Designing an antibody Fv against a DUF7660 domain-containing protein

Target, a DUF7660 domain-containing protein from Bacillaceae (possibly one domain of it): MEIESIKSKEELISFIDNLMDDLVTNQTEWENLTLGDYLEAIKGWVEDTNSLPSNPNWTTIAKILMAGKFYE
Starting binder, an antibody Fv with heavy chain HC and light chain LC: VH: EVQLVESGGGVVQPGRSLRLSCAASEFTYNSGAMHWVRQAPGKGLEWVALIKGAEGRQYYADSVKGRFTISRDNSKNTLYLQMNSLRAEDTAVYYCARRGYTNGVRLGGLGVWGQGTTVTVSS VL: EIVMTQSPAFMSATPGDKVNISCKASQDVLNFLNWYQQKPGEAAIFIIQEASSLLPGISPRFSGSGYGTDFTLTINNIESEDAAYYFCLQILNPSKTFGGGTKVEIK

Residues are numbered sequentially along each chain as shown. The target's site combines helical residues, among them E29, E47, D48, K63 and F70, with loop residues such as E31, N32, T49, S51, Y71 and E72. It is rich in acids, with aromatic surface at W45, F70 and Y71. In the starting design, HC R99 and HC R106 form salt bridges with target E47 and D48, LC K96 pairs with target E31, and LC F32 rests against target F70. Both the structures and the verdicts on binding here are computed from modeled complexes of target and binder, not measured.

Problem: HC H35 hydrogen-bonds to target E72. HC K52 lies against target E31 and E72 and hydrogen-bonds to N32 and the backbone of Y71. What happens with the swaps HC H35V/K52L?

Solution: The pair is strongly disfavored by the calculation, and the starting design remains the best design so far. Neither new side chain settles into a reliable modeled position. A likely reason is that two polar side chains, one of them charged, give way to nonpolar ones beside acids. The pair doesn't show which loss matters more.

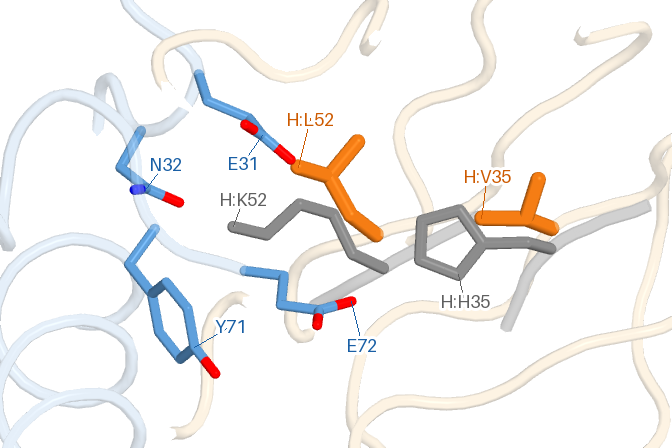
HC K52L/H35V near target E31, N32, Y71 and E72, laid onto the earlier design's pose, with the old side chains gray, the new ones orange and the target's residues blue. Each close-up shows one of several predicted models, with close polar atoms joined by dashes; the text counts only contacts that most of the models share.

Problem: HC A33 sits against target E72 through a small methyl side chain. Does the swap HC A33G, which removes it, change anything?

Solution: Computed binding stays about level, so the swap is not carried forward. HC G33 makes only slight contact with E72. The methyl group is small, and losing it probably costs little.

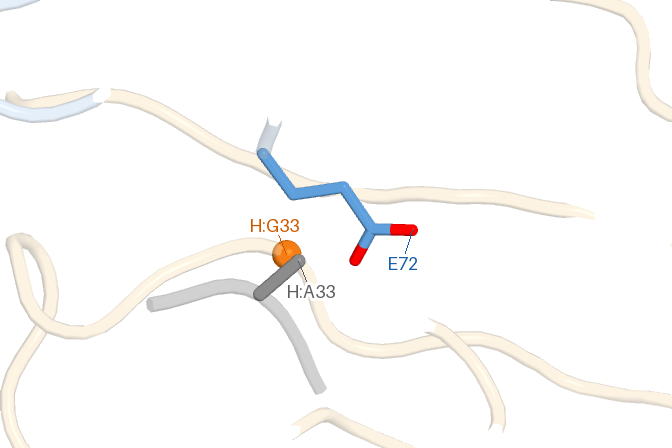
HC A33G beside target E72.

Problem: HC R99 touches target G44 and forms salt bridges with E47 and D48, while LC N93 hydrogen-bonds to E29. How does the design fare with HC R99K/LC N93S?

Solution: Computed binding goes up, and this becomes the best design so far. HC K99 keeps the salt bridge with D48 but not the one with E47, and LC S93 keeps the hydrogen bond to E29. Elsewhere, HC K52 gains a salt bridge with E31, while HC R106 and HC G109 each lose a hydrogen bond. Both swaps preserve the basic chemistry, positive or polar, but the contacts don't say why the result improves, or which swap is responsible.

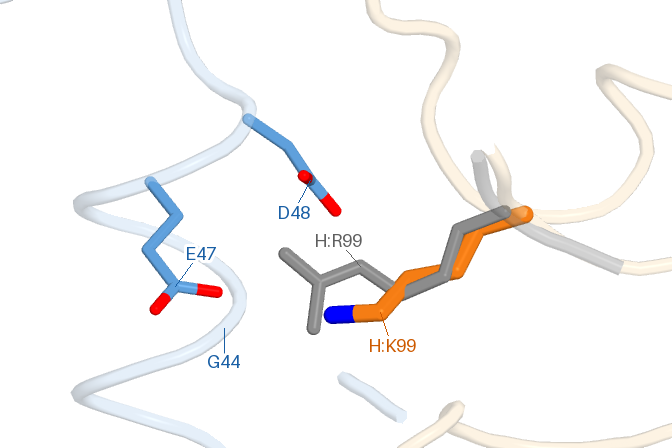
HC R99K near target G44, E47 and D48.

Problem: HC L110 only grazes target E72, and LC Q49 hydrogen-bonds to the backbone of D48. What do the swaps HC L110A/LC Q49K do?

Solution: This design is strongly disfavored by the calculation and is set aside. Neither new residue has a trustworthy modeled position. A lysine near D48 might look attractive on charge alone, so charge doesn't explain the drop, and the two swaps can't be separated.

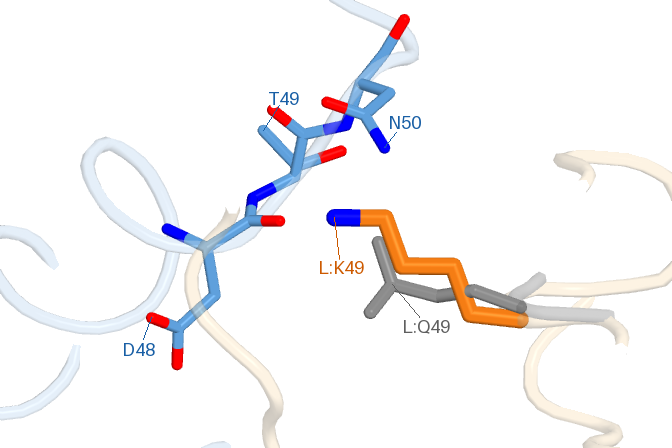
LC Q49K near target D48, T49 and N50, laid onto the earlier design's pose.

Problem: HC R106 lies along target E47 and forms salt bridges with both E47 and D48. Can an aromatic ring replace it, as in HC R106Y?

Solution: Computed binding goes down, and the arginine stays. HC Y106 still rests against E47 and D48, but the salt bridges are gone. Tyrosine offers size without positive charge, which probably suits this acidic pair less well.

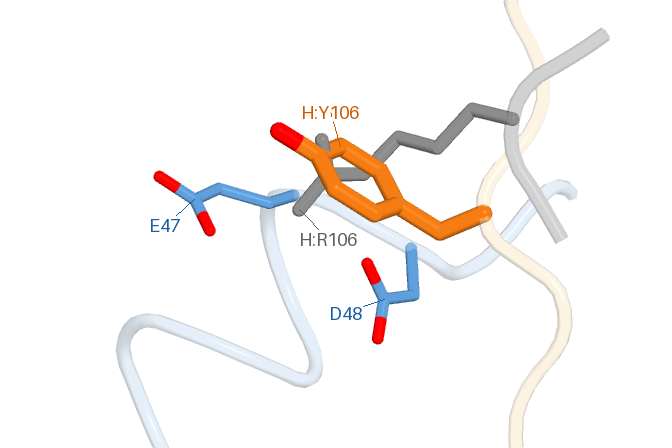
HC R106Y near target E47 and D48.

Problem: HC L50 brushes target E31. LC E50 sits against W45 and hydrogen-bonds to W45, T49 and S51. What follows from HC L50F/LC E50Y?

Solution: The calculation strongly disfavors the pair, and the best design so far is unchanged. No dependable placement emerges for either aromatic residue. Losing the acid at LC 50, with its several hydrogen bonds, may contribute, but the added bulk at HC 50 is an equally open explanation.

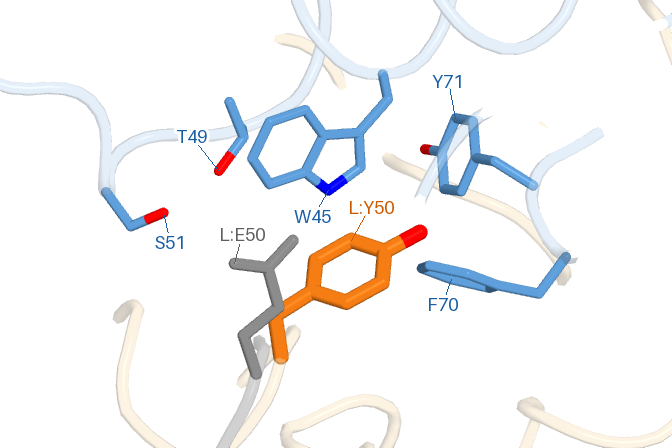
LC E50Y near target W45, T49, S51, F70 and Y71, laid onto the earlier design's pose.

Problem: HC Y59 lies against target E31 and hydrogen-bonds to the backbone of W30, while HC G108 makes light contact with D48 and Y71. Do two positive charges help here, as HC Y59K/G108R?

Solution: Computed binding goes down sharply, and both original residues stay. The model gives no reliable position for either new side chain. Nearby acids evidently don't guarantee a gain from added positive charge. One possible reason is size, since arginine is far bulkier than glycine, but the swaps were made together.

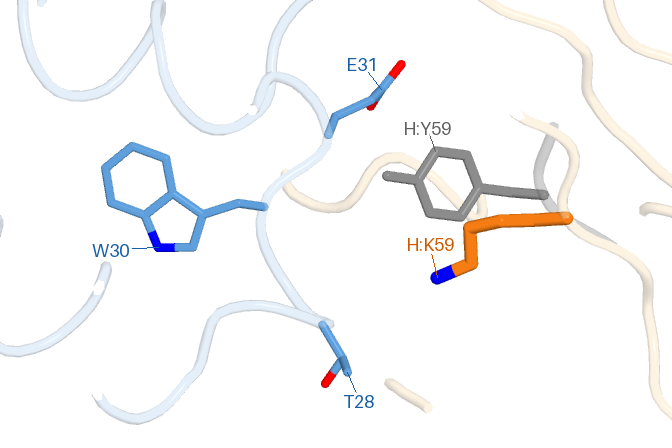
HC Y59K near target T28, W30 and E31, laid onto the earlier design's pose.

Problem: HC Y29 has no steady contact with the target, whereas HC R106 makes its salt bridges with target E47 and D48. What is the effect of HC Y29Q/R106G?

Solution: The design is disfavored by the calculation, so neither swap is kept. HC Q29 still has no steady contact, and HC G106 just grazes D48. LC L30 gains contact with target M66. The loss of positive charge at HC 106 is the likelier cause, in line with HC R106Y, though HC Y29Q can't be excluded.

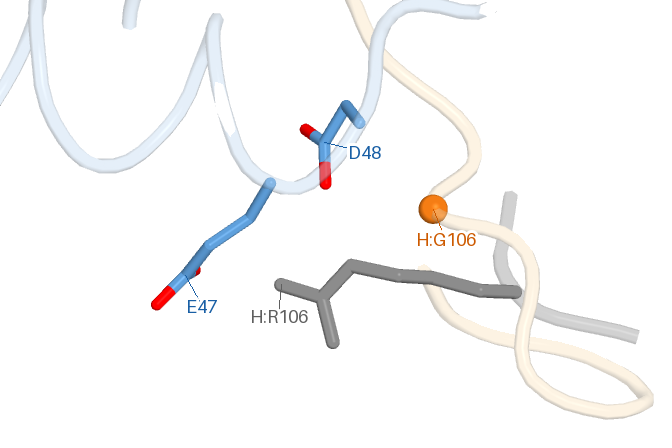
HC R106G near target E47 and D48.

Problem: LC K96 forms a salt bridge with target E31. Is histidine an adequate stand-in, as LC K96H?

Solution: No: computed binding falls steeply, and lysine is retained. The histidine has no dependable modeled position. Histidine is mostly uncharged at neutral pH, so it is probably a poor replacement for a lysine paired with an acid.

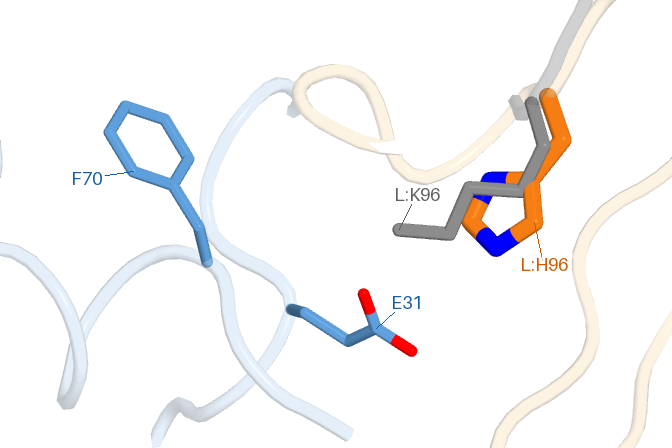
LC K96H near target E31 and F70.

Problem: HC G53 comes only lightly near target D37, and LC L55 has no steady contact. How does HC G53P/LC L55F perform?

Solution: Computed binding goes down, and the best design so far stands. HC P53 now grazes E72 and LC F55 grazes N50. Contacts appear elsewhere, including HC E55 against T34, but HC R106 loses its salt bridge with D48. That lost charge pairing may outweigh the gains, and neither swap can be singled out.

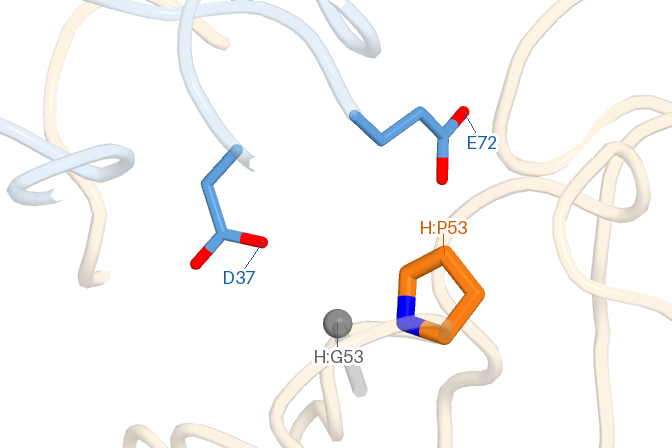
HC G53P near target D37 and E72.

Problem: HC A33 touches target E72 and also hydrogen-bonds to it through its backbone. LC L92 rests on target F70. What happens when HC A33G returns alongside a larger ring, as HC A33G/LC L92F?

Solution: This design is favored by the calculation and becomes the best design so far. HC G33 keeps the backbone hydrogen bond, and LC F92 stays on F70. HC K52, HC A54 and HC E55 gain contacts, while HC K99 loses its salt bridge with D48. Since HC A33G alone made little difference in the starting design, the aromatic pairing of LC F92 with F70 is the likelier source of the gain, though LC L92F is not tested alone.

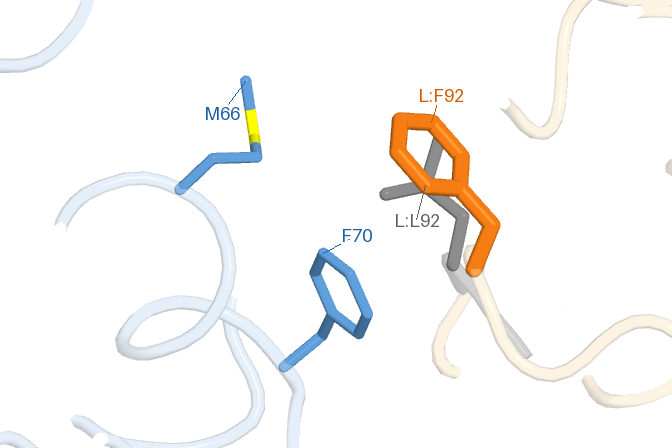
LC L92F near target M66 and F70.

Problem: HC G109 barely meets target E72. Does one added methyl group, HC G109A, improve matters?

Solution: Computed binding goes down, so glycine stays. Yet HC A109 sits more fully against E72, and HC K99 regains its salt bridge with D48. The contacts don't explain the decline, a reminder that more contact isn't always better.

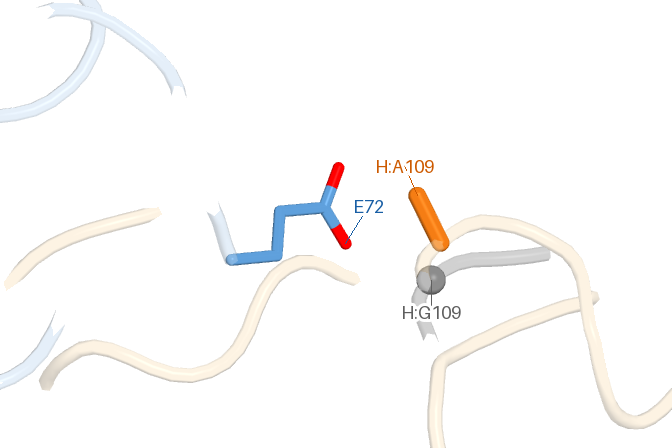
HC G109A beside target E72.

Problem: LC P94 lies against target E29 and E31. Can a polar side chain take over, as LC P94N?

Solution: The swap is strongly disfavored by the calculation and is not kept. The asparagine has no trustworthy modeled position. Swapping a nonpolar residue for a polar one may be what hurts, but the model offers no contacts to confirm it.

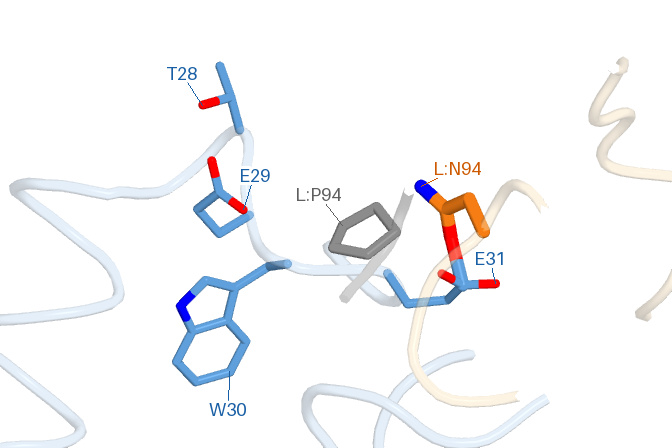
LC P94N near target T28, E29, W30 and E31.

Problem: HC G53 only skims target D37, and LC P94 still rests against E29 and E31. What do the swaps HC G53R/LC P94T bring?

Solution: Computed binding drops heavily, and both are discarded. The new contacts look promising: HC R53 forms a salt bridge with E40, and LC T94 still touches E29 and E31 while hydrogen-bonding to the backbone of T28. Against that, HC K52 loses its contact with E31 and its hydrogen bond to the backbone of F70. These changes don't account for so large a drop, and the pair leaves its source open.

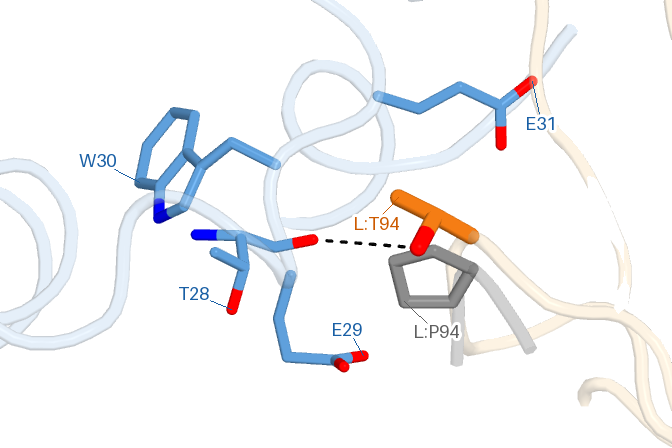
LC P94T near target T28, E29, W30 and E31.

Problem: LC N31 makes slight contact with target S51, with the positively charged K63 also in the site. How does LC N31D, which adds a negative charge, turn out?

Solution: Computed binding goes up, making this the best design so far. LC D31 forms a salt bridge with target K63, and LC E50 now does too. LC F32 also touches K63, while LC E50 gives up some contact with T49. Opposite charges meeting at K63 are the probable reason, and here a single swap accounts for the change.

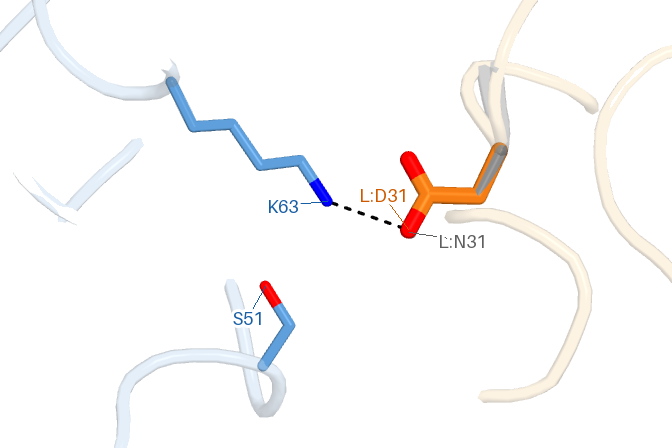
LC N31D near target S51 and K63.

Problem: HC H35 hydrogen-bonds to target E72, and HC G108 lightly touches D48. What becomes of the design with HC H35L/G108Y?

Solution: The calculation strongly disfavors it, and the previous design is kept. Neither new residue is placed reliably. Leucine can't replace histidine's polar side chain, and tyrosine is much larger than glycine; either could be responsible.

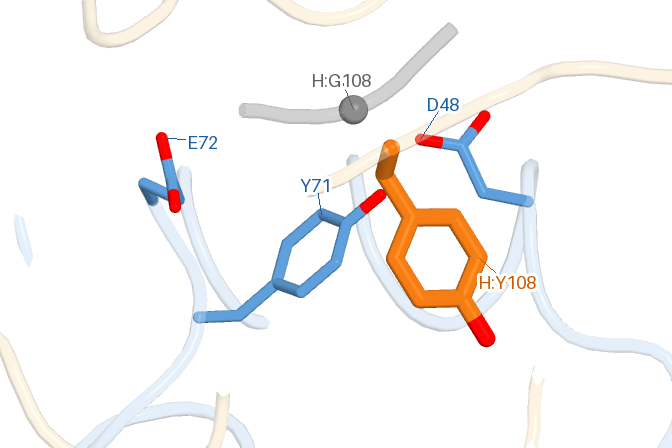
HC G108Y near target D48, Y71 and E72.

The best design overall is the one reached with LC N31D. It carries HC A33G/R99K and LC N31D/L92F/N93S, and its computed binding is far better than the starting design's: VH: EVQLVESGGGVVQPGRSLRLSCAASEFTYNSGGMHWVRQAPGKGLEWVALIKGAEGRQYYADSVKGRFTISRDNSKNTLYLQMNSLRAEDTAVYYCARKGYTNGVRLGGLGVWGQGTTVTVSS VL: EIVMTQSPAFMSATPGDKVNISCKASQDVLDFLNWYQQKPGEAAIFIIQEASSLLPGISPRFSGSGYGTDFTLTINNIESEDAAYYFCLQIFSPSKTFGGGTKVEIK

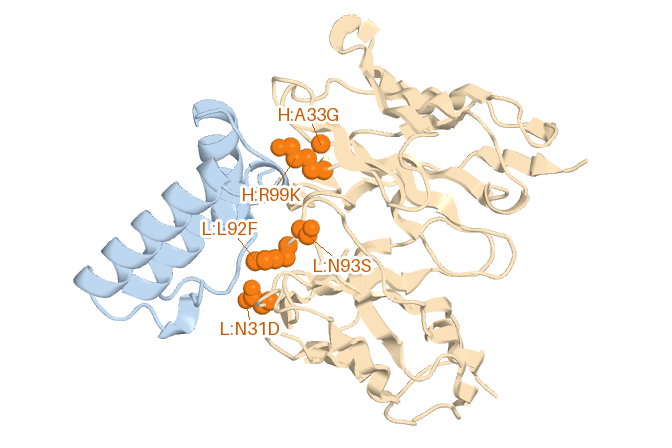
The whole final complex, with the target pale blue, the binder pale orange and the side chains that differ from the start shown as orange spheres.

What does this target want from a binder? The predictions favor positive charge where the target is acidic: lysine at LC 96 facing E31, and arginine at HC 106 facing E47 and D48. Histidine fails at the first, and both replacements tried at the second do worse. HC K52, close to E31 and E72, fits the same pattern, though it is only tested alongside HC H35. At K63 the need reverses, and an acid at LC 31 is favored, with LC E50 nearby as a second partner.

Against target F70, the predictions lean toward an aromatic residue at LC 92, next to LC F32. Polar residues seem to suit HC 35, near E72, and LC 93, near E29, but those swaps always came in pairs. Proline at LC 94 is best left alone: asparagine there is strongly disfavored, and threonine appears only in a poor pair. Glycine is preferred over alanine at HC 109, and larger residues at HC 53 and HC 108 occur only in designs that lose ground.

What to avoid, then, is removing charges that already have partners, adding bulk at these glycines, or trusting a new contact by itself. Whether any of these designs truly binds remains unknown.